Binding RutR, a helix-turn-helix transcriptional regulator from Eubacteriales, posed a problem of mixed chemistry. The largely helical site set leucines, valines and methionine among glutamates and lysines, so a binder had to cover hydrocarbon while accommodating the charges beside it. All structures and outcomes here were computational predictions, untested by experiment.

Target: MSERECHTSVKERIINIALEEFAQNGYQSASTNVICKKAKVSKGLLYHYYGSKENLYLSVLRYFIDEFKENITIYIEDSNKKGIDYISEYFNAKFKFFGENPQYSKLVLNLLLNNNIEGAEILANEFEEYNNVLLYEIIKNIDFNPKFNRNKAFELIVMIGSKLEEKHMKDIESKDKHIVIEEFRKDHKIMLEMVFEGIDK

Starting nanobody: QVQLQESGGGLVQPGGSLRLSCAASGSDLDGYIAGWYRQAPGKQREPVAISLYSTVTAYAEPVKGRFTISRDNAQNKVYLQMNSLKPEDTAVYYCWLRSLAFGTDSWGQGTQVTVSS

The two are predicted to dock like this:
């Protein structure tokens, strides 16, 4: 194994442990001493890679955003799907990502709670814009019935996705996560089918 | 438009407890991040507690272990249980919602909490 590969593995170990620490405790209460202990690295090595607690936090946020984008990109690039299936895959990927990784949801809440760090606010805006633009691009290519306003169709699809996320995420800690993710997938698909096909014959 | 109405503020002695309530109308709470902010005299408004999906919560450091946010989506209410109150908790407390769908914020008018002997 090359020295460069070993270096990358150490940086990933630090980032994953730091992510858990920041998610659990928030930026202010997070301890670089605890991070070093759990990652089995010296303070000197941690600061060599990241420079400061703030830079480490920004690196954690960047890591989170990149992981999220990678998960969504895989679903988009693998899809020859159109319309309703494409929307379903986007929402399924997002729900699965946060359902399997509750630390990411906590990280997002702590970011909202304590965003007096300018770099963190910039990254939060990037994450939000990515989600909005991607969903808009997916919906843009749907051939909606011209009788209906496209912006209202977009609002409806987003409201359905967000509402179902809230409904099913309530169960993520009290049930088997894989069962909850599958229940969301089925429920969301049915709801979208009703919208796209209509419920009144 | 979501409208928010806080209640439960008042005067309390150090070490005491209060429970703030926020009633939402115009929409249900599903699909919102819910929270409480506070503003002490001469200070900036600051976040106190926030809740996502009714299951994920986060708290500002000065209130960790003393305050608990909760939601009752069936009754369209958000609560803040404040225990072991200190004089530095004296502030106007604001209920806050952020739409997950649209990113828009809604604020209540605030309720005064005063902690003094």
């Amino acid at each position: 194994m090359s020295e460069r590969e070993c270096h990358t593995s150490v940086k990933e170990r630090i980032i994953n442990i730091a992510l858990e620490e920041f998610a659990q405790n928030g930026y202010q209460s997070a301890s670089t001493n605890v991070i070093c202990k759990k990652a089995k690295v010296s303070k000197g090595l941690l600061y060599h890679y990241y420079g400061s607690k703030e830079n480490l936090y920004l690196s954690v946020l960047r890591y989170f955003i990149d992981e999220f984008k990678e998960n969504i990109t895989i679903y988009i690039e693998d899809s020859n799907k159109k319309g309703i299936d494409y929307i379903s895959e986007y929402f399924n990927a997002k729900f699965k990502f946060f359902g399997e990784n509750p630390q990411y949801s906590k990280l997002v809440l702590n970011l909202l709670l304590n965003n007096n760090i300018e770099g963190a606010e910039i990254l939060a805006n990037e994450f939000e814009e990515y989600n909005n633009v991607l969903l808009y691009e997916i919906i843009k290519n749907i051939d909606f019935n011209p009788k209906f306003n496209r912006n209202k169709a977009f609002e409806l699809i987003v409201m359905i996705g967000s509402k179902l996320e809230e409904k099913h995420m309530k169960d993520i800690e009290s049930k088997d996560k894989h069962i909850v993710i599958e229940e969301f997938r089925k429920d969301h698909k049915i709801m979208l089918e009703m919208v796209f096909e209509g419920i009144d014959k | 438009q979501v409208q928010l109405q806080e209640s439960g503020g008042g005067l309390v002695q150090p070490g005491g407890s209060l429970r703030l309530s926020c009633a939402a109308s115009g929409s249900d709470l599903d699909g919102y991040i819910a929270g409480w902010y506070r503003q002490a005299p001469g200070k900036q408004r600051e976040p106190v507690a926030i809740s996502l999906y009714s299951t994920v919560t986060a708290y500002a450091e000065p209130v960790k272990g003393r305050f608990t946010i909760s939601r009752d989506n069936a009754q369209n209410k958000v609560y803040l249980q404040m225990n072991s109150l200190k004089p530095e908790d004296t502030a106007v407390y604001y209920c806050w919602l952020r739409s997950l769908a649209f990113g828009t914020d809604s604020w209540g008018q605030g309720t005064q909490v005063t902690v003094s002997s």

Residues were numbered sequentially along each chain, without an antibody numbering scheme. Every substitution was in the binder, and each mutant was compared with the parent sequence, the best design up to that point.

## Mutant 1

The substitutions were p.Gly26Ala in CDR1 and p.Val56Leu and p.Ala58Asp in CDR2. Gly26 had no stable partner, Val56 lay against target Ser105, Lys106 and Leu109, and Ala58 against Leu109. For this binder, the set was predicted to help binding, and it became the parent sequence. Leu56 kept target Ser105 and Leu109, while Asp58 kept Leu109, reached Leu113 and hydrogen-bonded to Asn110. Ala26 remained unengaged. Fuller coverage of the leucines may have helped, although no substitution was isolated.

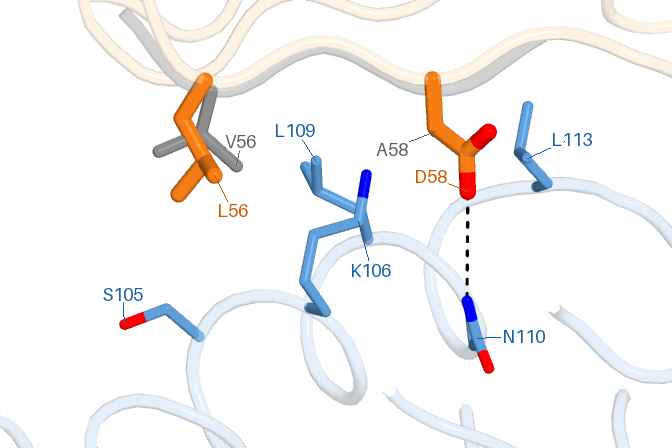
Substitutions p.Val56Leu and p.Ala58Asp near target Leu109, Asn110 and Leu113, with old side chains gray, new ones orange and target residues blue. Only one of the repeated predictions is pictured each time, with dashes for its possible hydrogen bonds; only those that persist from model to model count as bonds in the text.

## Mutant 2

In CDR1, p.Asp28Phe replaced a carboxylate resting on target Met159. Swapped into the parent sequence, it greatly boosted predicted binding and was carried forward. Phe28 also rested on Met159, while binder Asp58 lost its hydrogen bond. Aromatic rings generally suit methionine, but the contacts alone did not explain so large a gain.

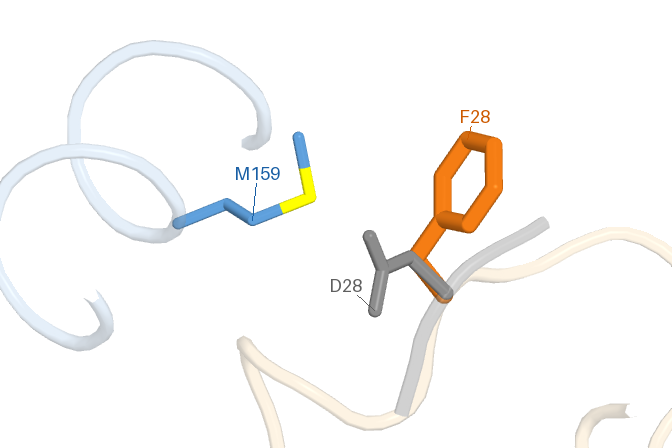
Substitution p.Asp28Phe beside target Met159.

## Mutant 3

This mutant combined p.Tyr59Met in CDR2 with p.Leu100Arg in CDR3. Tyr59 had grazed target Leu113, and Leu100 had grazed Leu135, Val158 and Ser162. The pair pushed predicted binding upward and joined the parent sequence. Both new residues stayed peripheral, but binder Leu52 settled onto target Val108 and Leu109 as Ile33 and Leu56 loosened their contacts. The benefit may have been indirect.

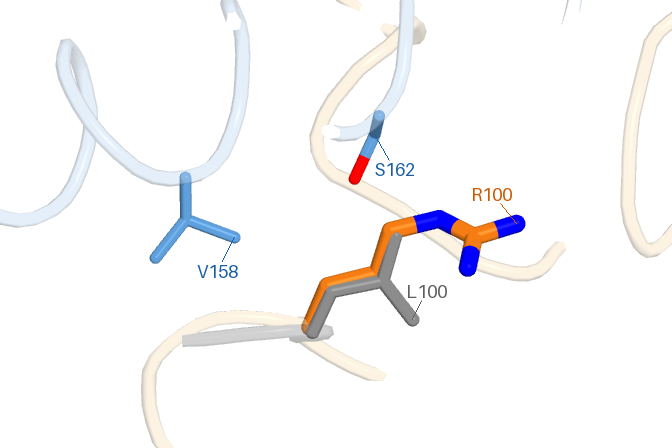
Substitution p.Leu100Arg near target Val158 and Ser162.

## Mutant 4

In CDR3, p.Arg98Asn removed a side chain that lay against target Glu128 and formed a salt bridge with it. Predicted binding trailed far behind that of the parent sequence, which was retained. No reliable placement emerged. Short, neutral asparagine presumably could replace neither the reach nor the charge of arginine.

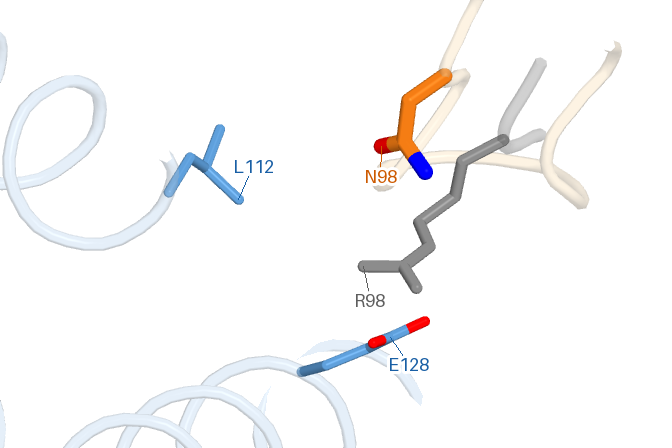
Substitution p.Arg98Asn near target Leu112 and Glu128.

## Mutant 5

Here p.Leu52Val and p.Tyr53Asp in CDR2 accompanied p.Phe102His in CDR3. Leu52 had covered target Val108 and Leu109, Tyr53 had hydrogen-bonded to Glu165 and leaned on Glu166, and Phe102 had contacted Asn151, Phe154 and Glu155. With these changes, the binder was expected to bind much worse, and they were dropped. Its position was uncertain. Reduced packing or an aspartate facing glutamates could have been responsible.

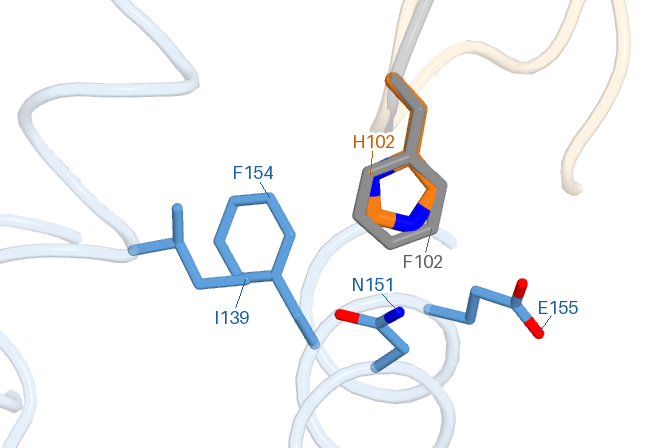
Substitution p.Phe102His, overlaid on the earlier pose, near target Asn151, Phe154 and Glu155.

## Mutant 6

The CDR2 substitutions p.Ile50Leu and p.Leu56Pro came with p.Phe102Lys. Ile50 had spanned target Leu109, Leu112 and Leu113, Leu56 had touched Leu109, and Phe102 had lain by Asn151, Phe154 and Glu155. The combination was predicted to hinder binding severely and was discarded. No dependable complex was obtained. Proline may have distorted CDR2, or lysine may have replaced the ring poorly.

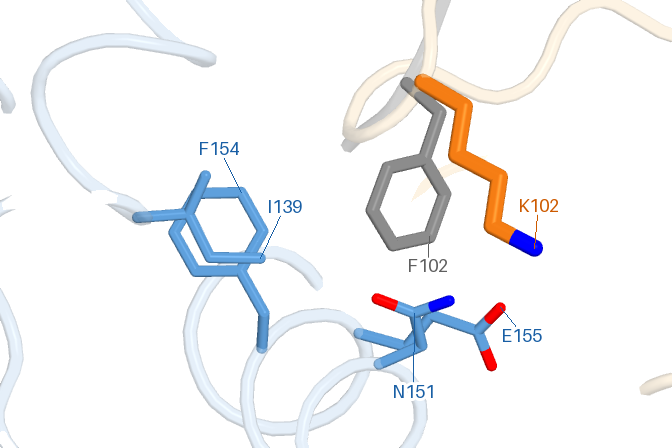
Substitution p.Phe102Lys, overlaid on the earlier pose, near target Asn151, Phe154 and Glu155.

## Mutant 7

In CDR1, p.Ile33Phe enlarged a residue that only brushed target Leu112. The change impaired modelled binding and was not kept. Phe33 found no lasting partner, although binder Arg100 gained contact with target Ser162. The ring apparently added bulk without useful packing.

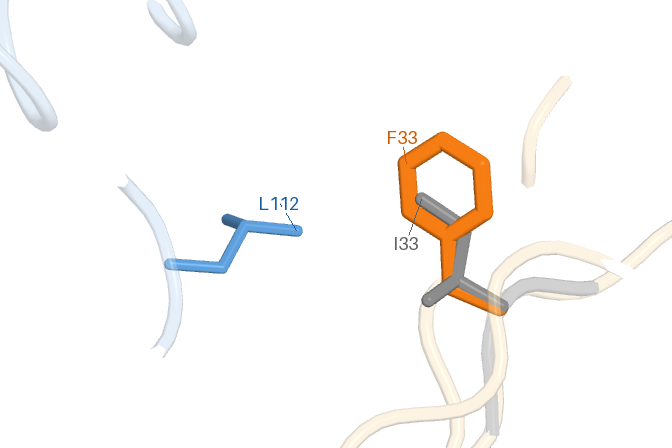
Substitution p.Ile33Phe near target Leu112.

## Mutant 8

The lone substitution p.Leu52Asp put a charge where leucine had covered target Val108 and Leu109. It pushed predicted binding sharply downward, leaving the parent sequence unchanged. The binder shifted, Asp52 met target Asn151 instead, and binder Ser27 lost its hydrogen bond to target Lys152. Burying a carboxylate against hydrocarbon was probably too costly.

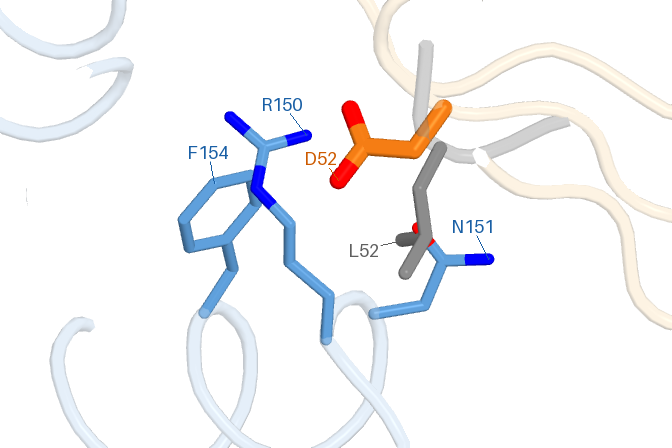
Substitution p.Leu52Asp, with the old binder overlaid on the new pose, near target Arg150, Asn151 and Phe154.

## Mutant 9

In CDR1, p.Asp30Glu and p.Gly31Tyr were combined with p.Arg98Lys. Asp30 had sat near the like-charged target Glu166, Gly31 had skimmed Met159, and Arg98 had paired with Glu128. Computed binding fell far short of the parent sequence's, so the mutant was set aside. It had no credible pose. Although both charges were conserved, tyrosine may have crowded the helix, or lysine may have paired less well.

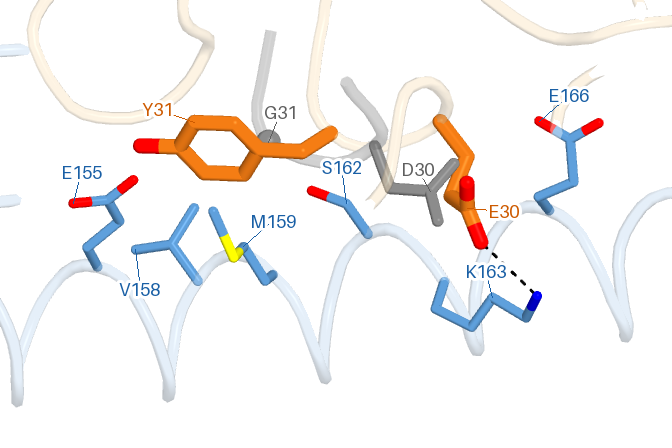
Substitutions p.Asp30Glu and p.Gly31Tyr near target Met159, Lys163 and Glu166.

## Mutant 10

Both p.Gly31Arg and p.Ile33Leu altered light CDR1 contacts, with target Met159 and Leu112 respectively. The resulting binder was expected to bind much worse and was not pursued. It could not be placed reliably. Position 31 may have lacked room for a large side chain, though Leu33 could also have contributed.

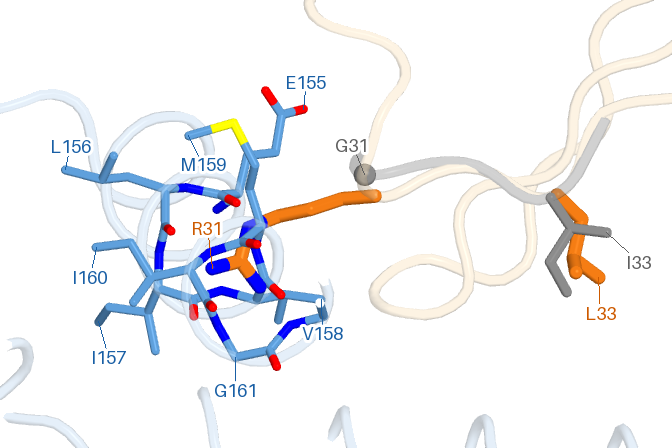
Substitutions p.Gly31Arg and p.Ile33Leu, overlaid on the earlier pose, near target Val158, Met159 and Ser162.

## Mutant 11

In CDR2, p.Ser54Asp changed a residue with a backbone hydrogen bond to target Glu166, while p.Arg98Asn again removed the Glu128 salt bridge. Together they were predicted to hinder binding greatly, and neither was kept. Asp54 preserved the hydrogen bond but brought negative charge near Glu166, and Asn98 scarcely reached Glu128. Because p.Arg98Asn had been damaging alone, any added cost of repulsion remained uncertain.

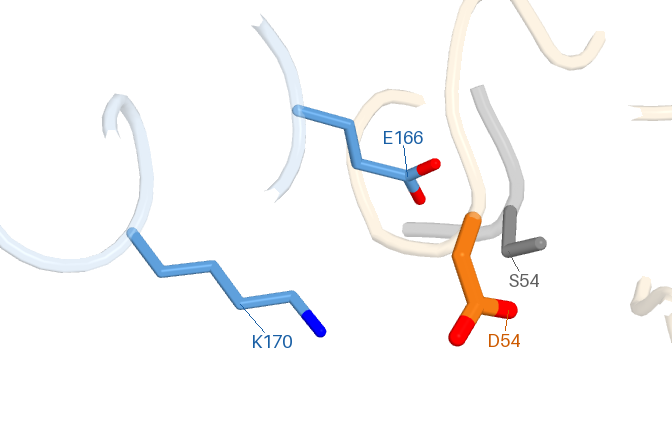
Substitution p.Ser54Asp near target Glu166 and Lys170.

## Mutant 12

With p.Asp30Arg, the charge near target Glu166 was reversed, while p.Arg100His altered a residue skirting target Leu135, Val158 and Ser162. Swapped into the parent sequence, the pair badly impaired predicted binding and was dropped. No trustworthy pose emerged to explain why. Offering Glu166 an opposite charge was apparently insufficient in this combination.

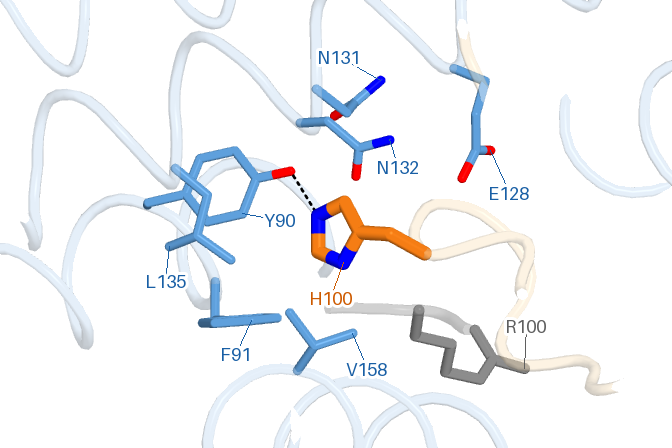
Substitution p.Arg100His near target Asn132, Leu135 and Val158.

## Mutant 13

The CDR3 substitutions were p.Ala101Val and p.Phe102Leu. Ala101 had nestled against target Phe154, Glu155 and Val158, and Phe102 against Asn151, Phe154 and Glu155. They pushed predicted binding downward and were not retained. Val101 kept only target Val158, and Leu102 merely grazed Asn132. Both remained hydrophobic, suggesting that shape mattered here.

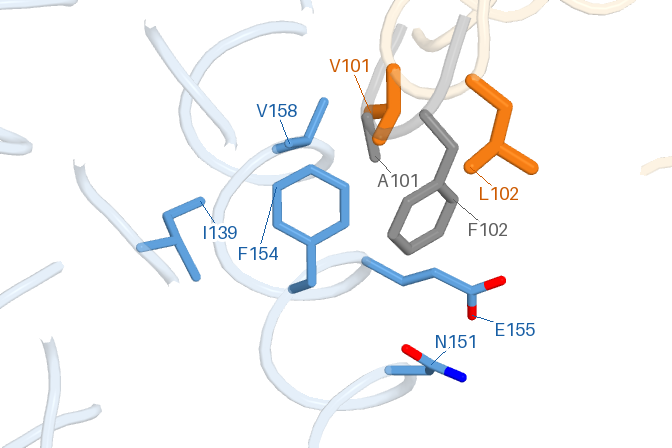
Substitutions p.Ala101Val and p.Phe102Leu near target Phe154, Glu155 and Val158.

## Mutant 14

The reversion p.Phe28Asp removed the ring lying on target Met159. Predicted binding resembled that of the parent sequence, which stayed in place. Asp28 still touched Met159, although binder Ser27 lost its hydrogen bond to target Lys152. The large gain in mutant 2 may therefore have depended on the surrounding sequence, and the contacts did not resolve the discrepancy.

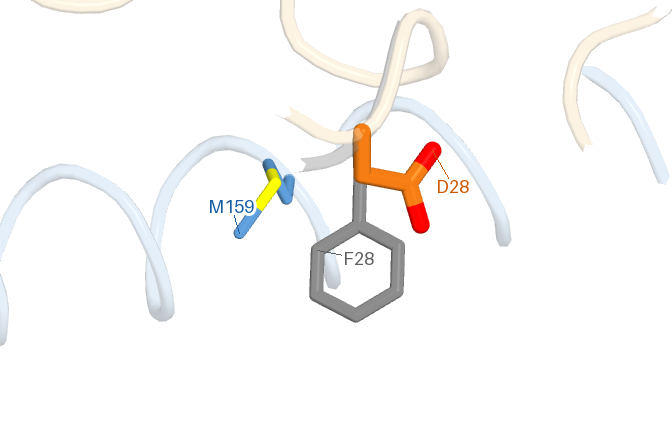
Substitution p.Phe28Asp beside target Met159.

## Mutant 15

This mutant carried p.Gly31Asn, p.Leu52Tyr and p.Arg100Asn. Gly31 had skimmed target Met159, Leu52 had covered Val108 and Leu109, and Arg100 had brushed Leu135, Val158 and Ser162. With all three made, the binder was expected to bind much worse, and they were discarded. Its placement was unresolved. Crowding at position 31 or 52 was plausible but unproven.

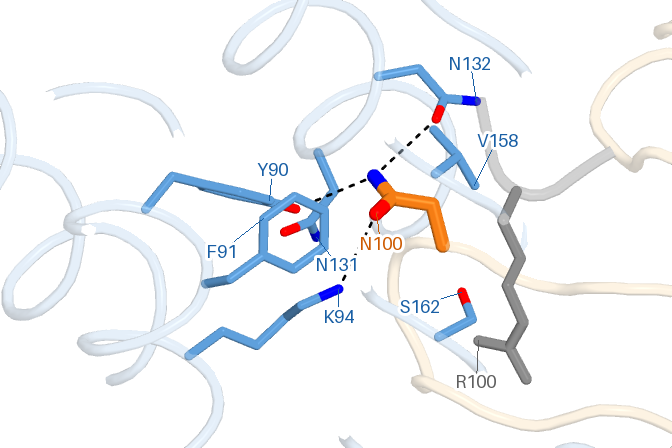
Substitution p.Arg100Asn near target Asn132, Val158 and Ser162.

## What the predictions favored

The best design was mutant 3, carrying p.Gly26Ala, p.Asp28Phe, p.Val56Leu, p.Ala58Asp, p.Tyr59Met and p.Leu100Arg. Its interface was modelled with confidence, and its predicted binding far surpassed that of the starting nanobody.

Final sequence: QVQLQESGGGLVQPGGSLRLSCAASASFLDGYIAGWYRQAPGKQREPVAISLYSTLTDMAEPVKGRFTISRDNAQNKVYLQMNSLKPEDTAVYYCWLRSRAFGTDSWGQGTQVTVSS

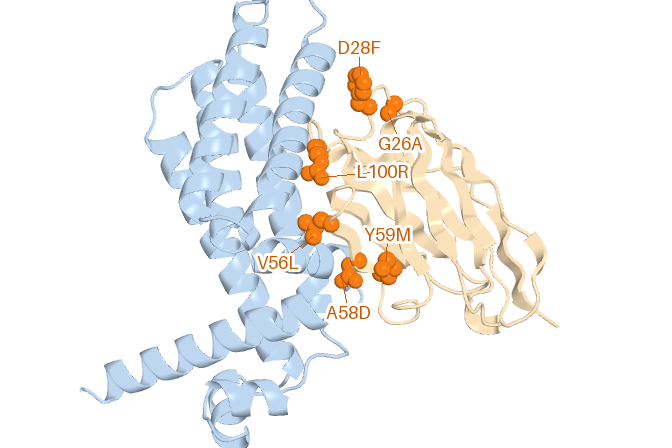
The final complex, with the target pale blue, the binder pale orange and side chains differing from the start as orange spheres.

The predictions favored aliphatic cover for target Val108, Leu109, Leu112 and Leu113, supplied by binder Ile50, Leu52 and Leu56, and a long, positive Arg98 opposite target Glu128. Single substitutions supported Leu52 and Arg98 most directly.

Combined substitutions suggested, less firmly, keeping small Ala101 and aromatic Phe102 against target Phe154 and Glu155, Tyr53 hydrogen-bonded to target Glu165, and glycine at binder position 31. Position 28 accepted either phenylalanine or aspartate in the final background.

The predictions disfavored a carboxylate at binder position 52, a short neutral residue at 98 and phenylalanine at 33, and, more tentatively, additional negative charge beside target Glu165 and Glu166.